Engineer: The target is a YraN family protein from Slackia: MCNNSLFEKAVKASARFLERRGYEVAEQNWSPEGSDESVPLIAYDDDTLVFIDVKVRNGAEGFAPEAETDREAMEVLAAKYLAETDVDPDFRVRFDIISMMVIAESRALLRHHINAFSEAA

The starting minibinder is: NPVVLKFKDPDNGVKVQAVFTSSNPEETKKNEKKILDEFRKLLSKRGFKRFVKKFRLILRILLRVLRRQ

Predicted structure:
Amino acid sequence: MCNNSLFEKAVKASARFLERRGYEVAEQNWSPEGSDESVPLIAYDDDTLVFIDVKVRNGAEGFAPEAETDREAMEVLAAKYLAETDVDPDFRVRFDIISMMVIAESRALLRHHINAFSEAA
Amino acid sequence: NPVVLKFKDPDNGVKVQAVFTSSNPEETKKNEKKILDEFRKLLSKRGFKRFVKKFRLILRILLRVLRRQ
């Protein structure tokens, strides 16, 4: 059983970060039925449903740029989530990016890019 | 690539699908109306009302994806 992928650890750490910030994490690595694609995190921030991509790099490389996120894939996955699940349609929807940089075996830096898919971007 | 969305009516259990393949504005309007007309016949009154709210939210999200195709 694989239990050590850097990405899996990054998603778990990001979920804990969000929970400490008052988010309610609804899903980790959610996929629509029959799909290889997944949303790393889905969480509620008050009255907003947030779809969150997670990026992780080893520290010498710096934080991953926002451009590495496949925005269209995330938007399609969000549409499928809304269609397939019993989400209250009155929630607002937002897309965030969490970027992590591993600087030591047990230490990482985290940037949270709130509303990363805004139209001005 | 087409985007396929799956819905289930919580009252009568009917499952429906909506397929989106075009960024052409006139085809998008026709497709939206066609989907709404068909689903009104298949879904319960409450199920259709919930579908319409979800559908409008989903279309707003997909606008960028449809325009890039």
């Amino acid at each position: 059983m694989c239990n050590n992928s850097l990405f899996e650890k990054a998603v778990k750490a990001s979920a804990r970060f969000l929970e400490r910030r008052g988010y309610e994490v609804a899903e980790q690595n959610w996929s629509p039925e029959g799909s290889d694609e997944s949303v790393p995190l889905i969480a509620y921030d008050d009255d907003t449903l947030v779809f969150i991509d997670v990026k992780v790099r080893n520290g010498a490389e710096g934080f991953a740029p926002e451009a590495e996120t496949d925005r269209e894939a995330m938007e399609v996955l969000a549409a499928k989530y809304l269609a397939e699940t019993d989400v209250d349609p009155d929630f607002r929807v937002r897309f965030d990016i969490i970027s992590m940089m591993v600087i030591a075996e047990s230490r990482a830096l985290l940037r949270h890019h709130i509303n990363a898919f805004s139209e001005a971007a | 690539n087409p985007v396929v969305l799956k819905f289930k009516d919580p009252d009568n259990g009917v499952k429906v699908q909506a397929v989106f393949t075009s960024s052409n504005p006139e085809e998008t309007k026709k497709n939206e109306k066609k989907i709404l007309d068909e689903f009104r016949k298949l879904l319960s009154k409450r199920g259709f009302k919930r579908f319409v709210k979800k559908f409008r939210l989903i279309l707003r999200i997909l606008l960028r994806v449809l325009r890039r195709q």

Analyst: All structures and binding effects here are computed, and would need experiments to confirm them.

Engineer: In the binder, Lys6 grazes target Ala83 and Glu84, and Arg64 forms a salt bridge with target Glu75. Is it true that Lys6Arg/Arg64Glu would leave binding unaffected?

Analyst: No, predicted binding rises, and this variant becomes the running best. Arg6 grazes target Ala83, Glu64 has no lasting contact, and binder Val3 and Leu5 shift along the target helix. The contacts do not explain a gain that comes despite a lost salt bridge.

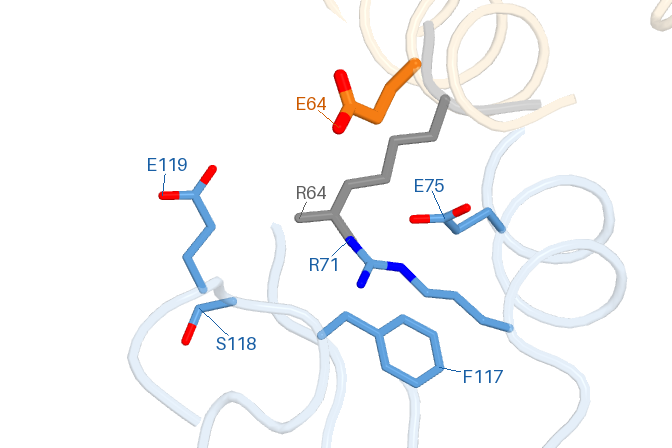
Arg64Glu near target Arg71, Glu75 and Glu119, with the old side chain gray, the new one orange and target residues blue. Throughout, dashed lines are the polar contacts of just the one model drawn; the description keeps to bonds found in a majority of the models.

Engineer: Binder Val3 rests against target Ala79 and Lys80, and binder Ile58 against Leu82 and Ala83. What does Val3Lys/Ile58Thr do to affinity?

Analyst: It sharply reduces predicted affinity, and the binder has no reliable placement. Both replacements put polar groups against a largely nonpolar patch, which probably spoils the packing, though either could be responsible.

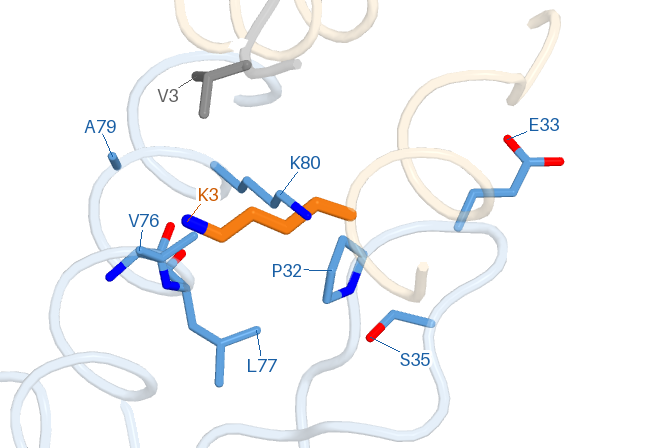
Val3Lys, overlaid on the earlier design's pose, near target Val76, Ala79 and Lys80.

Engineer: Binder Leu5 touches target Ala83, binder Val65 touches Glu72 and Glu75, and binder Pro10 and Leu42 have no stable contacts. Does Leu5Phe/Pro10Lys/Leu42Lys/Val65Ile leave affinity intact?

Analyst: No, predicted affinity actually increases, making this the running best. Lys10 gains a salt bridge with target Asp86, Phe5 and Ile65 keep the same partners, and Lys42 stays out of contact. The new charge pair and fuller packing may both help, but neither is isolated.

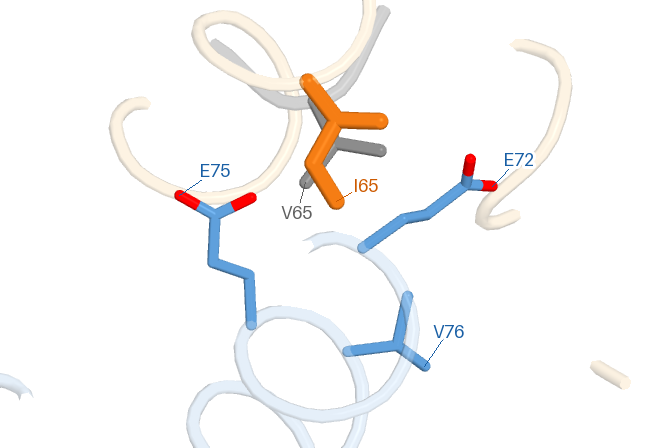
Val65Ile beside target Glu72, Glu75 and Val76.

Engineer: Binder Ser44 and Gly47 make no regular contact with the target. Would Ser44Thr/Gly47Asp leave binding unaffected?

Analyst: Yes, essentially unaffected in the prediction, so the running best stands. Neither new residue engages the target, which likely explains it. Contacts along the binder's first strand rearrange without evident benefit.

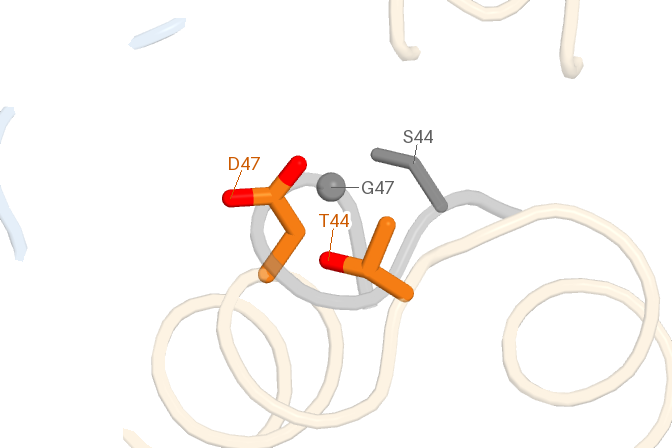
Ser44Thr/Gly47Asp, with the old binder overlaid on the new pose and no target residue close enough to draw.

Engineer: Binder Lys54 hydrogen-bonds to the target backbone at Leu82, Thr85 and Val87, and Leu57 lies against target Leu82 and Val93. Binder Arg68 pairs with target Glu75 while touching the like-charged Arg71, and binder Pro2 grazes Lys80. What does Pro2Asp/Lys54Pro/Leu57Lys/Arg68Lys do to affinity?

Analyst: It greatly reduces computed affinity, leaving no dependable pose. Proline cannot supply lysine's hydrogen bonds and tends to disrupt helices, while Lys57 brings charge to a hydrophobic site. Both are plausible causes.

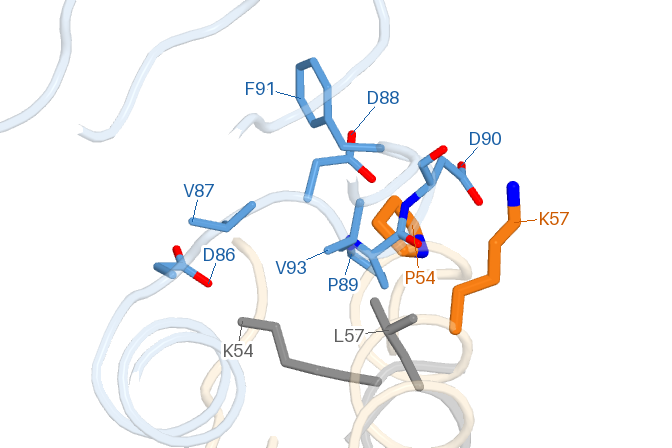
Leu57Lys and Lys54Pro, overlaid on the earlier design's pose, near target Val87, Pro89 and Val93.

Engineer: Binder Phe5 and Leu62 contact target Ala83 and Ala79 respectively. Binder Lys10 pairs with target Asp86, and Lys53 pairs with target Asp90 while leaning on Pro89. Does Phe5Met/Lys10Gln/Lys53Thr/Leu62Gln leave affinity intact?

Analyst: No, modelled affinity drops steeply. Met5 and Thr53 retain their packing, but both salt bridges vanish, Gln62 only skims target Ala79, and binder Lys54 loses its bond to Val87. A weaker hold on the target's acidic loop probably contributes.

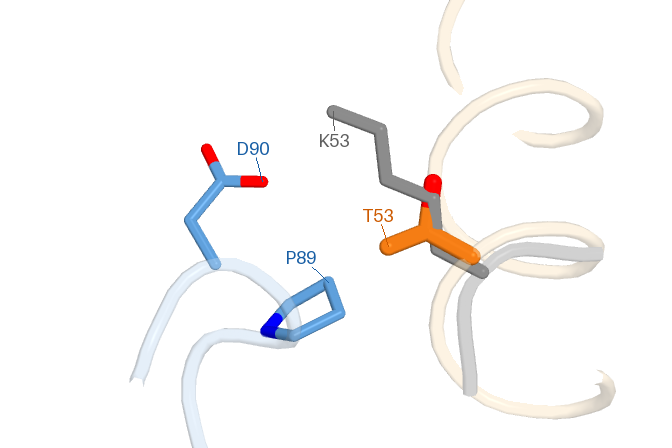
Lys53Thr beside target Pro89 and Asp90.

Engineer: Binder Asn12 and Arg46 lack consistent target contacts. Is it true that Asn12Thr/Arg46Lys would leave binding unaffected?

Analyst: Yes, predicted binding is about the same, and the variant is not kept. The new residues also lack contacts, and preserving polarity and charge presumably disturbs little.

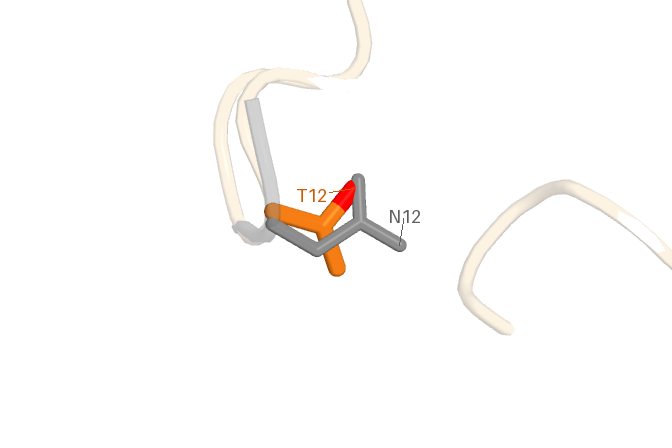
Asn12Thr, with no target residue near enough to show.

Engineer: Binder Arg40, in the first helix, is off the interface like Asn12. What does Asn12Thr/Arg40Lys do to affinity?

Analyst: It leaves predicted affinity alone, so the running best stays. Neither Thr12 nor Lys40 finds a target partner, suggesting again that mild changes here are tolerated.

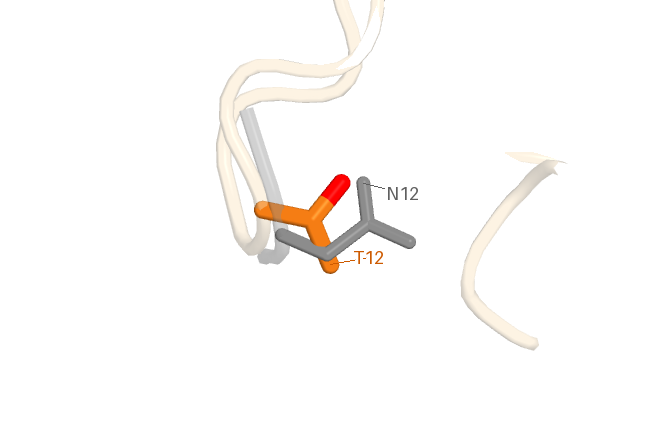
Asn12Thr in this variant, with no target residue in drawing range.

Engineer: Binder Val4 brushes target Ala83, and binder Ile61 sits against target Glu75. Does Val4Phe/Ile61Val leave affinity intact?

Analyst: No, expected affinity falls a long way. Phe4 still brushes Ala83, and Val61 touches target Glu75 and Val93. Some contacts appear elsewhere, but binder Lys54 and Gln69 lose hydrogen bonds to target Val87 and Glu72 respectively. A smaller residue at 61 or a bulkier one at 4 may alter how the binder seats.

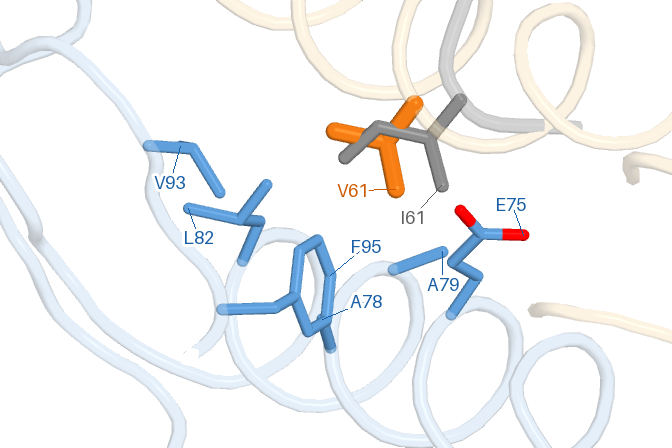
Ile61Val among target Glu75, Ala79, Leu82 and Val93.

Engineer: Neither Arg40 nor Glu64 of the binder holds a target contact. Would Arg40Lys/Glu64Arg leave binding unaffected?

Analyst: Yes, computed binding is essentially unaffected, and the running best keeps Glu64. Arg64 regains its salt bridge with target Glu75, touches Phe95 and hydrogen-bonds to the backbone of Phe117. The cost of desolvating and immobilizing arginine may cancel what those contacts offer.

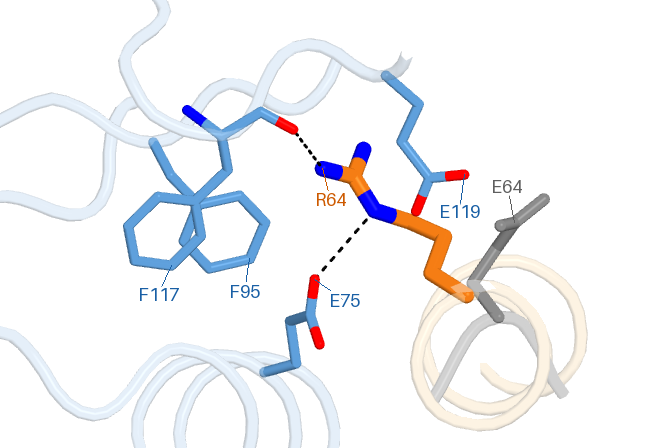
Glu64Arg near target Glu75, Phe95 and Phe117.

Engineer: Binder Glu26, like Arg40, sits in the first helix without a target partner. What does Glu26Lys/Arg40Lys do to affinity?

Analyst: It leaves modelled affinity about where it is, and neither replacement is carried forward. Both lysines stay clear of the target, which is probably why even a charge reversal matters little.

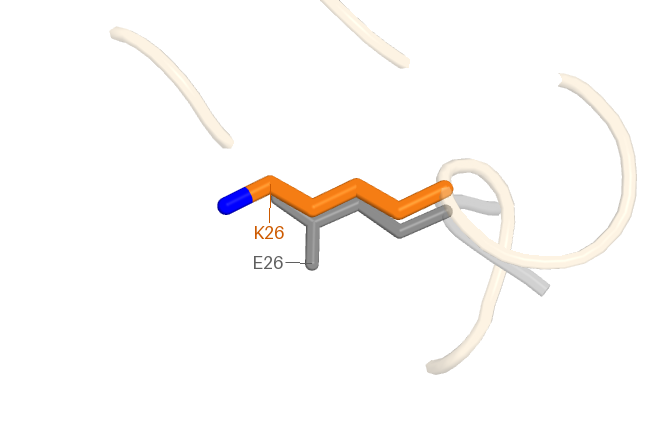
Glu26Lys, with no target residue close enough to appear.

Engineer: Binder Phe5 touches target Ala83, Lys53 engages target Pro89 and Asp90, and Lys54 bonds to the target backbone, while binder Arg67 has no partner. Does Phe5Met/Lys53His/Lys54Asp/Arg67Gly leave affinity intact?

Analyst: No, predicted affinity drops severely, and no trustworthy pose emerges. Aspartate cannot donate hydrogen bonds to backbone carbonyls and may be repelled by the acidic loop. His53 would be mostly uncharged and Gly67 could loosen the helix, so the blame may be shared.

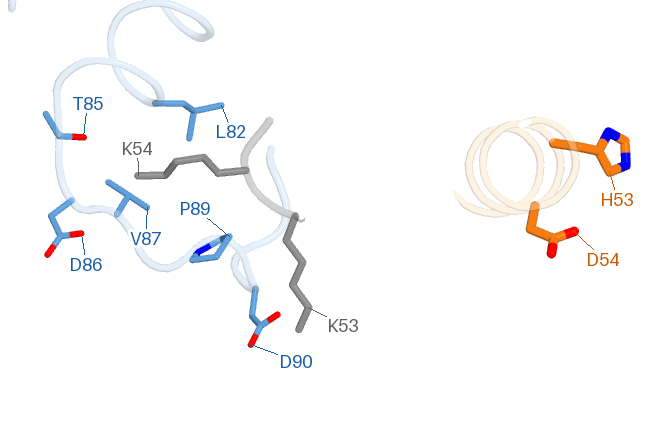
Lys54Asp and Lys53His, overlaid on the earlier design's pose, near target Leu82, Asp86, Pro89 and Asp90.

Engineer: Binder Pro2 and Arg6 skim target Lys80 and Ala83 respectively, binder Ser22 has no stable contact, and Ile65 rests on target Glu72 and Glu75. Is it true that Pro2Gly/Arg6Lys/Ser22Lys/Ile65Val would leave binding unaffected?

Analyst: No, binding is predicted to drop heavily. Gly2 and Lys22 make no lasting contact, Lys6 gains a backbone-to-backbone hydrogen bond with target Ala83, and Val65 keeps both partners. These contacts do not account for the loss, although two of the replacements undo parts of earlier improved variants.

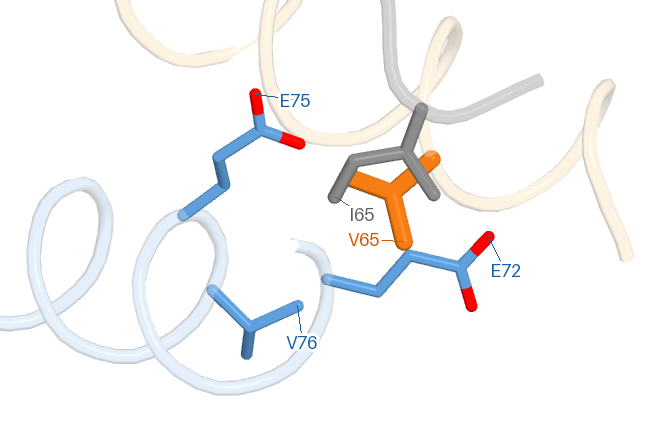
Ile65Val beside target Glu72, Glu75 and Val76.

Engineer: Binder Pro2, Ser22 and Ile65 start as just described, and Arg68 contacts target Arg71 and Glu75. What does Pro2Gln/Ser22Arg/Ile65Phe/Arg68Trp do to affinity?

Analyst: It reduces predicted affinity by a large margin. Gln2 and Arg22 only graze the target, Phe65 keeps target Glu72 but loses Glu75, and Trp68 holds no contact, so its predecessor's salt bridge is gone. Large aromatic rings may fit this charged end of the target helix poorly.

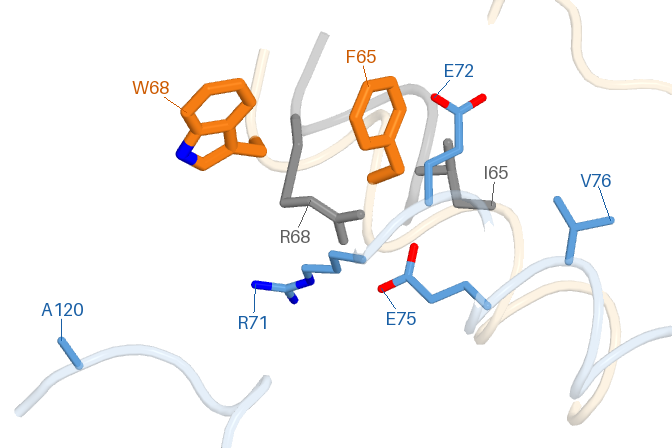
Arg68Trp and Ile65Phe near target Arg71, Glu72, Glu75 and Val76.

Engineer: Binder Pro25, in the first helix, and Arg46, in the second, have no regular target contacts. Does Pro25Leu/Arg46Lys leave affinity intact?

Analyst: No, computed affinity actually increases, and this becomes the running best. Neither new residue engages the target, but binder Lys54 now also nestles against target Val87 and Pro89. Arg46Lys changes little when paired with Asn12Thr, which hints at an indirect effect of Leu25 on the fold, though no variant tests it alone.

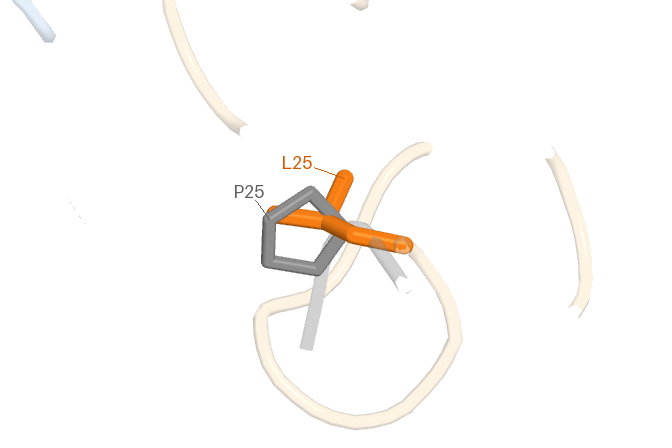
Pro25Leu, with no target residue near enough to draw.

Engineer: Binder Lys10 forms a salt bridge with target Asp86, and Lys54 bonds to the target backbone at Leu82, Thr85 and Val87. Would Lys10His/Lys54Met leave binding unaffected?

Analyst: No, predicted binding drops. His10 makes a hydrogen bond to Asp86 in place of the salt bridge. Met54 fits against target Leu82, Val87 and Pro89 but loses the backbone bonds. New hydrogen bonds from binder Arg6 and Arg50 apparently do not compensate, suggesting that one or both lysine ammonium groups matter.

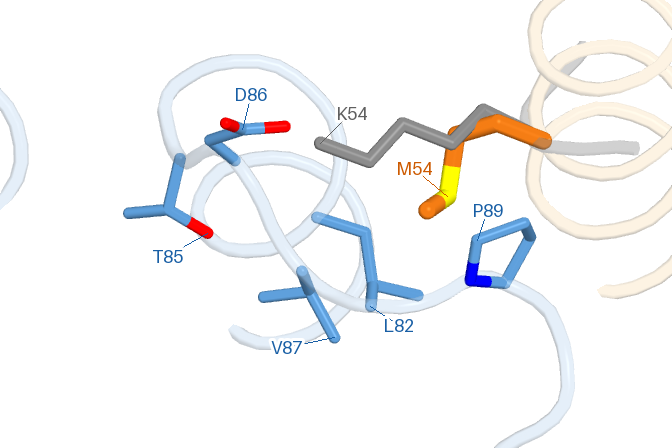
Lys54Met among target Leu82, Thr85, Val87 and Pro89.

Engineer: Which design is best overall?

Analyst: The one carrying Leu5Phe/Lys6Arg/Pro10Lys/Pro25Leu/Leu42Lys/Arg46Lys/Arg64Glu/Val65Ile. It is predicted to bind far better than the start, with a confidently modelled interface.

Its sequence is: NPVVFRFKDKDNGVKVQAVFTSSNLEETKKNEKKILDEFRKKLSKKGFKRFVKKFRLILRILLEILRRQ

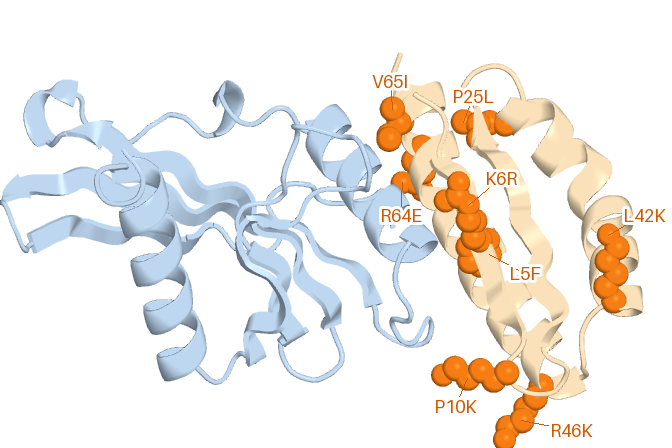
The whole final complex, with the target pale blue, the binder pale orange and side chains that differ from the start as orange spheres.

Engineer: What does this target want from a binder?

Analyst: The predictions favor positive side chains along its acidic loop: binder Lys10 and Arg50 at target Asp86, binder Lys53 at Asp90, and binder Lys54 donating hydrogen bonds to the backbone where the target helix ends.

They also favor nonpolar packing along that helix. Binder Val3, Phe5, Leu57, Ile58 and Leu62 cover the patch around target Ala79, Leu82, Ala83 and nearby Val93. Farther along, binder Ile61 and Ile65 lie against target Glu75, with binder Arg68 and Gln69 supplying polar partners for Glu75 and Glu72.

The predictions argue against removing the loop-facing lysines, putting polar residues on the nonpolar patch, shrinking the isoleucines at 61 and 65, or placing aromatics at 65 and 68, though each warning rests on combined replacements. Positions away from the interface are mostly tolerant, and extra contacts alone do not guarantee better predicted binding.